# Reading a minibinder interface on a uracil-DNA glycosylase-like protein

A tyrosine on one of the target's helices offers a binder both an aromatic ring and polar groups to contact. It belongs to a bacterial uracil-DNA glycosylase-like domain-containing protein, paired here with a 63-residue minibinder. All structures and outcomes below are computed predictions, and none has been checked by experiment.

Target sequence: MKELFHNISQCTICKAHLPLGPRPVVTAHINSKIIIIGQAPGTKVHESGIPWDDQSGKKLRQWLNVTDEQFYNTQNFAIMPMGFCYPGKAKTGDLPPRPECAPQWHDQLLDKMPKVELIILIGAHAQKYYLKDKAKRTLTETVGDYKGYLPKYFPIPHPSPTNRFWRSKNPWFEELVVSELQKKVKELILKVV

Starting binder: QEDSFFKFLKRNLKKVKKTNGHYEIDLKDGGQMLMPPGLTKKARKKISKLQKELYKLIQEFAN

A model of the two together, with the target as the first chain:
Amino acid sequence: MKELFHNISQCTICKAHLPLGPRPVVTAHINSKIIIIGQAPGTKVHESGIPWDDQSGKKLRQWLNVTDEQFYNTQNFAIMPMGFCYPGKAKTGDLPPRPECAPQWHDQLLDKMPKVELIILIGAHAQKYYLKDKAKRTLTETVGDYKGYLPKYFPIPHPSPTNRFWRSKNPWFEELVVSELQKKVKELILKVV
Amino acid sequence: QEDSFFKFLKRNLKKVKKTNGHYEIDLKDGGQMLMPPGLTKKARKKISKLQKELYKLIQEFAN
Repeated sequence: MKELFHNISQCTICKAHLPLGPRPVVTAHINSKIIIIGQAPGTKVHESGIPWDDQSGKKLRQWLNVTDEQFYNTQNFAIMPMGFCYPGKAKTGDLPPRPECAPQWHDQLLDKMPKVELIILIGAHAQKYYLKDKAKRTLTETVGDYKGYLPKYFPIPHPSPTNRFWRSKNPWFEELVVSELQKKVKELILKVV
Repeated sequence: QEDSFFKFLKRNLKKVKKTNGHYEIDLKDGGQMLMPPGLTKKARKKISKLQKELYKLIQEFAN
């Protein structure tokens, strides 16, 4: 694990495309039970270095029903986004994750985490990459069919504030699906003594 | 939020290696983190007091 993290720290594959340079944000433990696969670090996360230290992260921790301590405990959660580096700004929000990043690193990290029982796929990029032709035509349909991807995968929408309209149109997610996500997470994370 | 991560890191930090503008962080339980530091001198002047304290903690553990 340590040598792999050093190799990731030396990665320059996307250098020409990264407005703030190669600066990966990733966490793991050989005993991690759950992997969180989001999009990529935003500017706030890139500056603070704290994974999911934004409004999206606050919502995500509410959906998982975990404390900050439980969330940042790497034996519970590995944080392994589709792009490890801040990709830059688009007209609205951030650019998509660099497509080079997950093929380069994800399998090597997965091989180091044999105890993972659940992979949470946040947003369309993660879902398309991992579910491939088993993903439904839309994110809404894929999330609605979450039981079909268990026990290994749990697709969810992105928790960004800019995605709140999707939540208002799809109240069944927070009313029904989130409780099942919380149940799965509770079964896998370390108990507080 | 920053307070909670600061408390977590303070309790669990084992070792930090600074490599080309980011930190390789070893946790006491064997966990690994890659974290970028602040970006510029200008940005460091504008970051919160708590972010400054987190940055100082990480640097104290850097070899």

That tyrosine, target Y72, lies against F5 and F8 of the binder's first helix. The binder's third strand pairs with a target strand, making backbone hydrogen bonds from Q32 and L34 to target A28 and V26. Each mutant is built from and compared with the reference, the best design so far. Mutations always refer to the binder.

## 1. F5W/F8M

Binder F5 rests on target I50 and Y72, and F8 on target Y72 and N73. The mutant is predicted to bind worse and is dropped. It has no reliable placement on the target. Reshaping the aromatic pair may spoil its fit around the tyrosine.

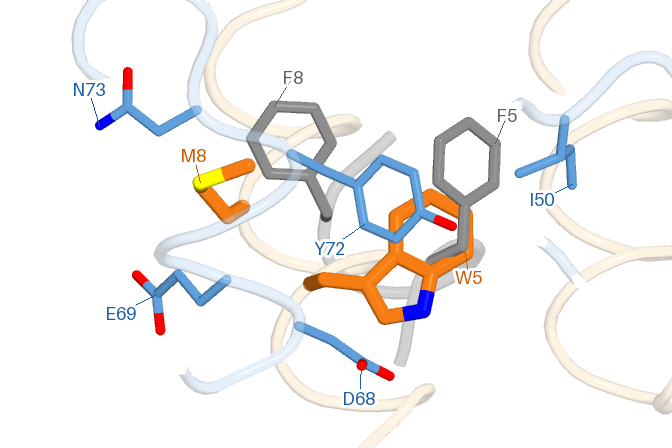
F5W/F8M near target I50, Y72 and N73, with old side chains gray, new ones orange and target residues blue. Each close-up shows one of several predicted models, with close polar atoms joined by dashes; the text follows the consensus of the predictions, so the two can differ.

## 2. F8M/T19L

The F8 ring is again removed from target Y72 and N73, while T19, which grazes target S9 and Q10, becomes leucine. This scores below the reference. The binding position is again uncertain, making the shared F8M a suspect, though it has not been isolated.

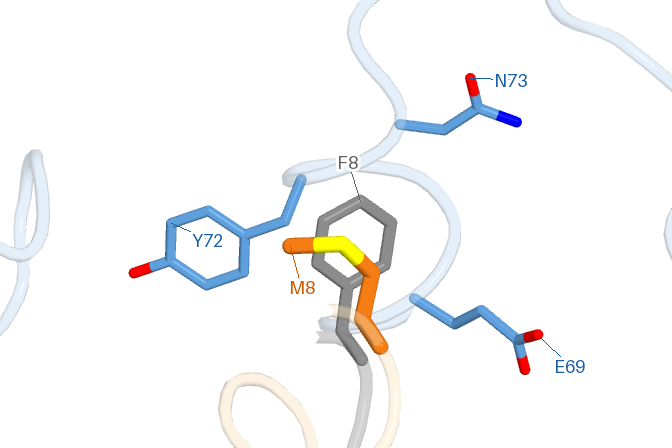
F8M beside target E69, Y72 and N73.

## 3. Q1M/S48E

The terminal Q1 only brushes target D68, and binder S48, in the second helix, has no stable contact. The pair is predicted to improve binding and becomes the reference.

Binder M1 now lies against target D53, R61 and D68, and E2 meets target I50. E24 loses its hydrogen bond to target S9, and P37 its packing against target R23. Methionine plausibly helps by covering the carbon portions of charged side chains.

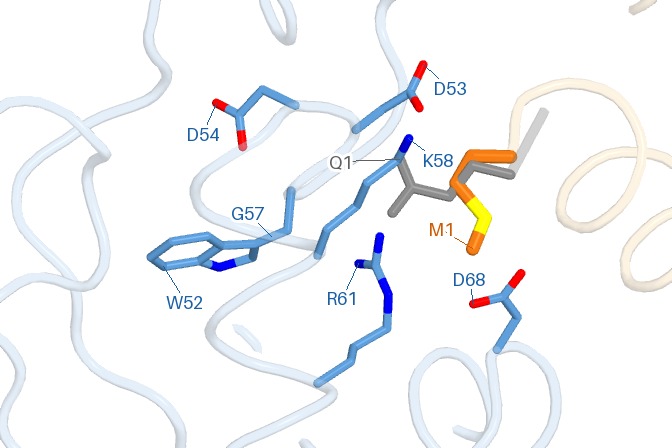
Q1M among target D53, R61 and D68.

## 4. K17E/M33Y/A43E

M33, in the third strand, contacts target T27 and T74, whereas K17 and A43 have no regular partners. The mutant scores far below the reference. With no dependable bound structure, contacts cannot separate the effect of the larger ring from that of the added negative charge.

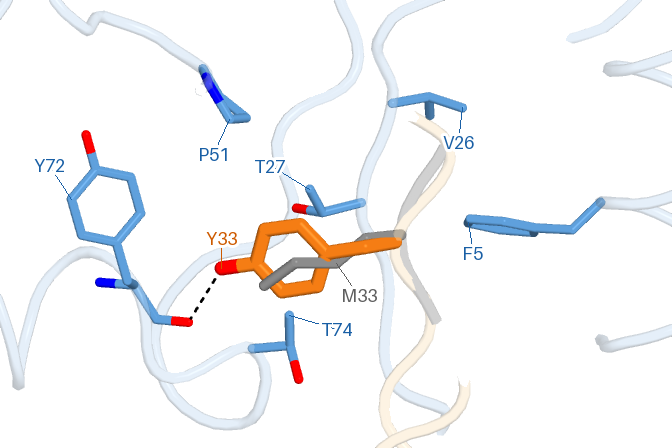
M33Y near target T27, P51, Y72 and T74.

## 5. D26T/M33Y/Q51E

D26 forms a salt bridge with target K2, M33 sits on target T27 and T74, and Q51 makes no lasting contact. This mutant is predicted to bind worse.

Y33 adds packing with target P51 and a hydrogen bond to the target Y72 backbone, but T26 scarcely reaches target K2. The lost bridge or the new charge at binder position 51 may outweigh those gains.

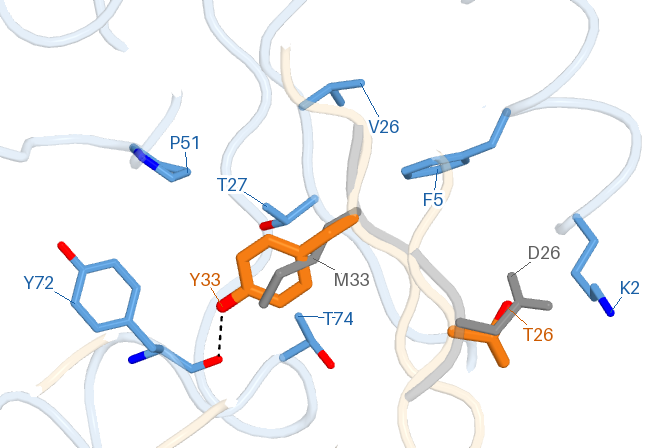
D26T and M33Y with target K2, T27, P51, Y72 and T74.

## 6. E24I/Q32L/M33Y

E24 touches target H6 and S9, hydrogen bonding to the histidine. Q32 lies on target M1, K2 and F5, and M33 on target T27 and T74. The mutant scores above the reference and replaces it.

I24 makes only light contact. L32 keeps the glutamine's partners and backbone pairing, probably suiting the nonpolar target M1 and F5 better. Y33 again reaches target P51 and the Y72 backbone, while binder T19 and N20 engage target Q10. No single mutation can take the credit.

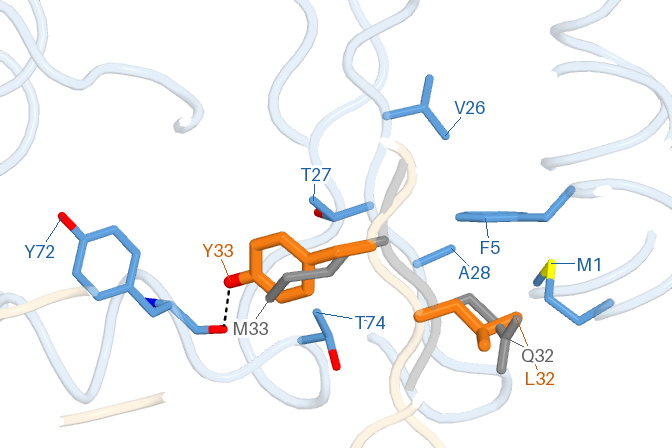
Q32L and M33Y against target M1, F5, T27, A28 and Y72.

## 7. G30S/G31S/G38S

G30 and G31 skim the target around H29, and the loop residue G38 passes close to target R23, E47 and S48. The serines are predicted to impair binding severely. No convincing complex emerges. Glycine allows tight approaches and unusual backbone angles, which at least one of these positions may need.

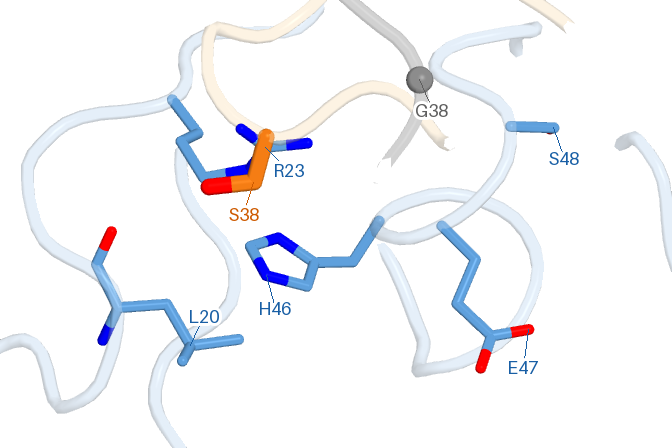
G38S, laid onto the earlier design's pose, near target R23, H46, E47 and S48.

## 8. I24M/D29I

I24 lightly touches target F5, H6 and S9. D29, in a loop, hydrogen bonds to target Q75 and, through its backbone, to target H29. The mutant is predicted to bind far worse. Its placement is unresolved, but isoleucine cannot make side-chain hydrogen bonds, a likely cost.

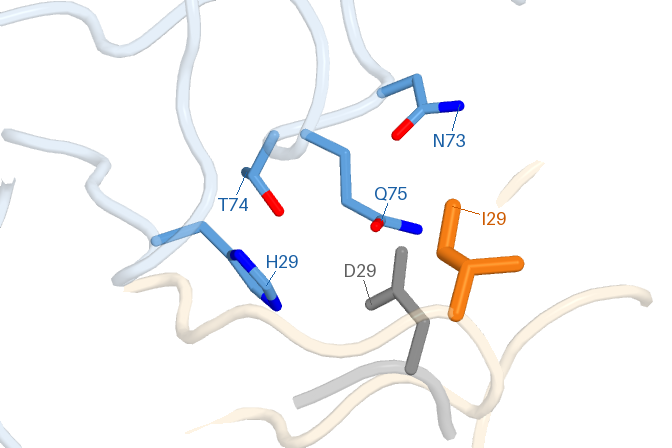
D29I beside target H29 and Q75.

## 9. E2L/D29E

E2 rests on target I50, and D29 links target H29 and Q75. The pair scores far below the reference.

E29 still touches target Q75 but loses the hydrogen bond to it. L2 hardly reaches target I50, and binder H22 and M35 also lose contacts. Glutamate preserves the charge, so side-chain length may matter at position 29, although E2L could share the blame.

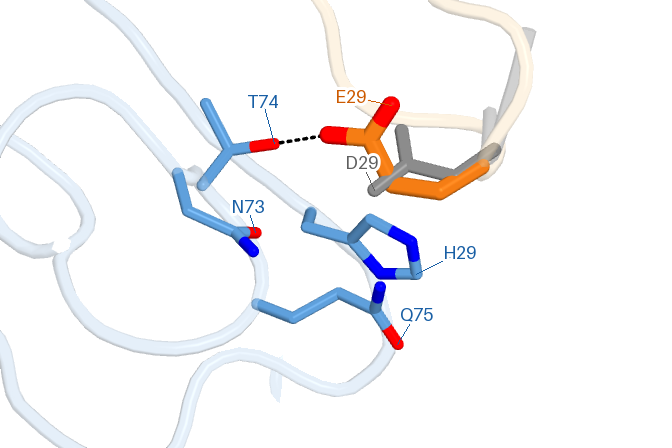
D29E with target H29, T74 and Q75.

## 10. Q51E/I58L

Q51 and I58 lie in the second helix, neither in sustained contact with the target. These mutations are predicted to impair binding. The replacements gain no partners, so contacts do not explain the result.

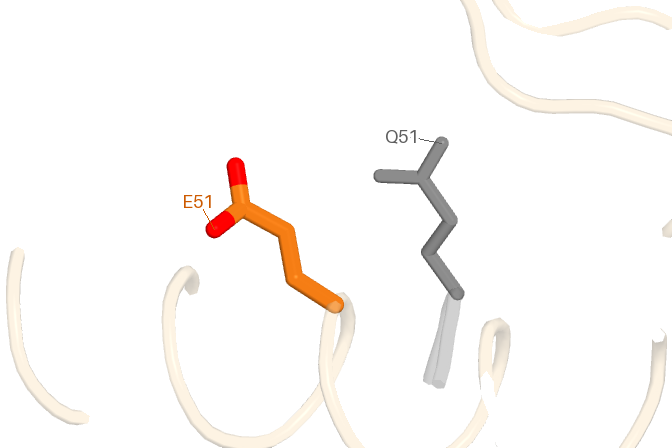
Q51E, with no target residue near enough to draw.

## 11. L13A/T19V/D26T

The loop residue L13 has no stable target contact, T19 hydrogen bonds to target Q10, and D26 pairs with target K2. The mutant is predicted to bind better and becomes the reference.

V19 and T26 give up those polar bonds and touch only lightly. Elsewhere, L39 gains a backbone hydrogen bond with target H46, and A43 settles against target S48. The benefit may be indirect, through a shift in how the binder sits. The salt bridge appears dispensable, which casts more suspicion on Q51E in mutant 5.

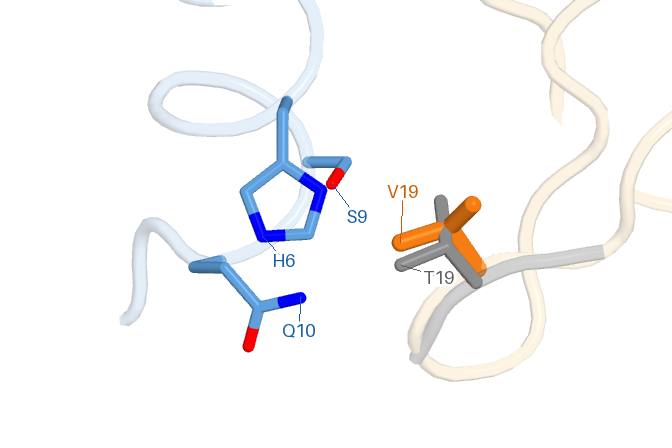
T19V near target H6, S9 and Q10.

## 12. K17E/A43E/I47L

A43 now touches target S48, while K17 and I47 lack consistent contacts. This combination scores far below the reference.

E17 forms a salt bridge with target K2, and L47 meets target T43, H46 and E47. However, E43 loses the alanine's contact, L39 loses its hold on target H46, and binder K15 approaches the like-charged target K2. These costs seem to exceed the gains.

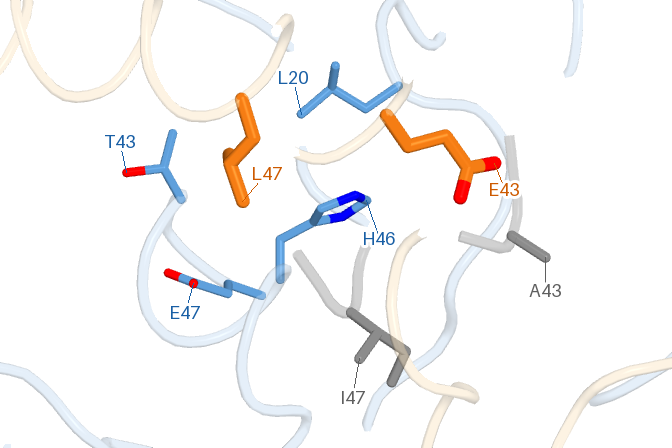
A43E and I47L near target T43, H46 and E47, with the old binder laid onto the new pose.

## 13. K17E/I47L/Q51E

Neither K17 in the first strand nor I47 and Q51 in the second helix regularly touch the target. The mutant is predicted to bind worse.

E17 again bridges to target K2, with binder K15 close by. The L39 backbone bond to target H46 and the A43 contact with target S48 both vanish, suggesting that this edge of the interface is easily disturbed.

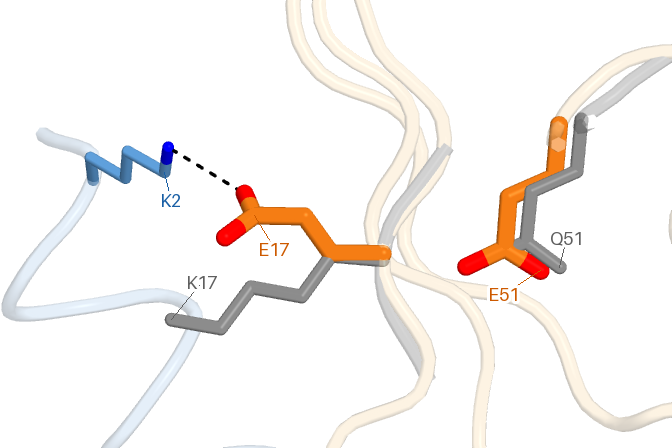
K17E and Q51E, shown with target K2.

## 14. D3K/A43E/I47L

Of these helical residues, only A43 has a consistent partner, target S48. The mutations are predicted to impair binding greatly.

K3 and E43 make no stable contact, L47 grazes target L20 and E47, and L39 again loses its bond to target H46. Every mutant carrying A43E falls far behind, including mutant 4, where alanine had no firm contact to lose. Repulsion from target E47 is one possible cause.

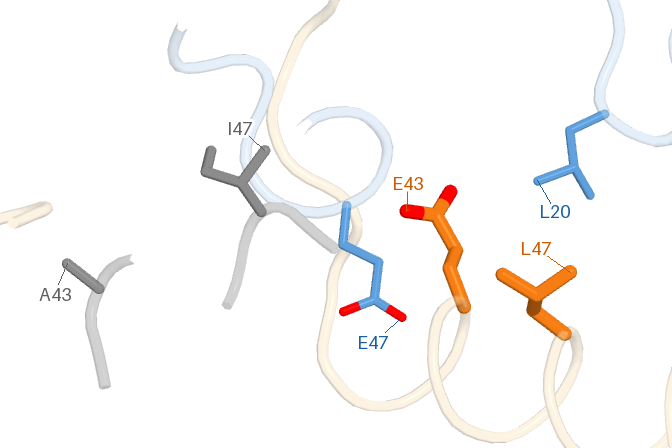
A43E and I47L near target L20 and E47, with the old binder laid onto the new pose.

## 15. R11K/L32Y/P37A

R11 forms a salt bridge with target E69, L32 covers target M1, K2 and F5, and the P37 backbone bonds to target R23. The mutant scores far below the reference.

Each replacement keeps those interactions, so local contacts explain little. Elsewhere, binder F8, N20 and L39 lose interactions with target E69, Q10 and H46, respectively. Extra bulk at position 32 or a looser loop without proline might shift the binder.

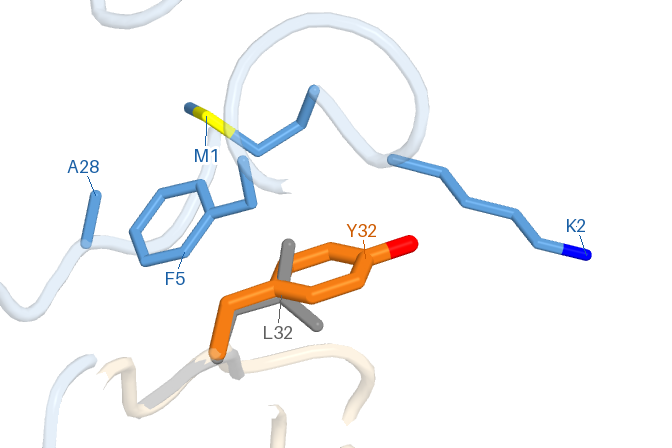
L32Y against target M1, K2, F5 and A28.

## 16. G38D/Q51E/N63K

G38 skims target R23 and the stretch from H46 to G49, while Q51 and the terminal N63 have no lasting contacts. The mutant is predicted to bind much worse.

D38 touches target S48, but A43 no longer does, and L39 loses its bond to target H46. Aspartate may crowd this close approach and bring negative charge near target E47.

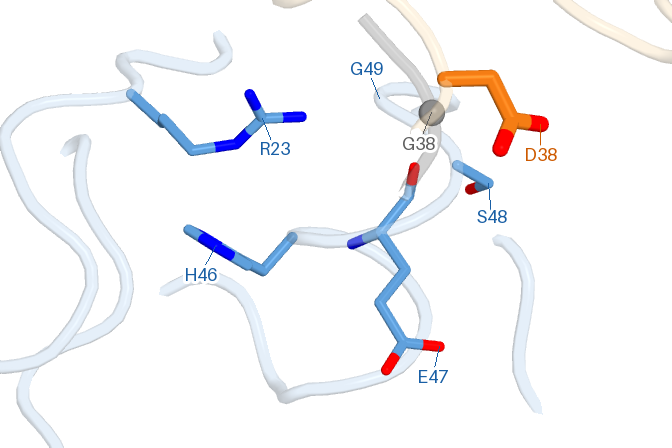
G38D beside target R23, H46, E47, S48 and G49.

## 17. D29Q/M35Y/G38S

D29 bonds to target H29 and Q75, M35 lies over target G49 and I50, and G38 brushes the target around E47. This mutant scores far below the reference. No trustworthy bound arrangement is found. The result fits the apparent sensitivity of positions 29 and 38 and leaves the effect of M35Y unknown.

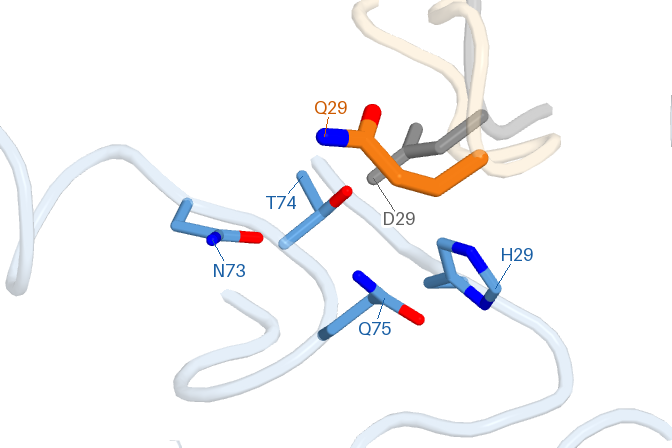
D29Q near target H29, N73 and Q75.

## The resulting design

Mutant 11 is the best overall and is predicted to bind far better than the start. It carries Q1M/L13A/T19V/E24I/D26T/Q32L/M33Y/S48E.

Final binder: MEDSFFKFLKRNAKKVKKVNGHYIITLKDGGLYLMPPGLTKKARKKIEKLQKELYKLIQEFAN

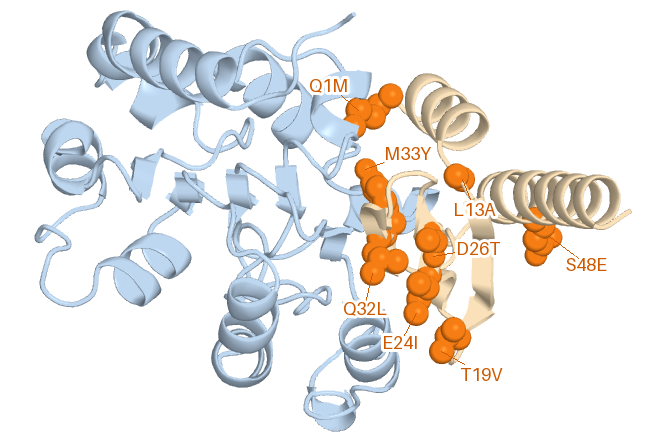
The final complex, with the target pale blue, the binder pale orange and side chains that differ from the start as orange spheres.

## What this target wants from a binder

The predictions favor a largely hydrophobic strand paired with target V26 and A28. Binder L32 and L34 cover target F5, Y33 combines packing with a hydrogen bond to the target Y72 backbone, and M35 and P36 lie over target G49. On the first helix, they favor phenylalanines at positions 5 and 8 around target Y72, a positive residue at 11 facing target E69, and a preceding methionine at position 1.

In the binder's loops, the preferred pattern is a short hydrogen-bonding aspartate at 29, glycine at 38, and an L39 backbone paired with target H46 and E47. A small alanine at 43 fits against target S48.

Because mutations come in groups, individual preferences remain inferences. The predictions argue against replacing binder F8, D29 or G38, and against glutamate at 17, 43 or 51. They also discourage pursuing a salt bridge to target K2 at the expense of backbone pairing elsewhere.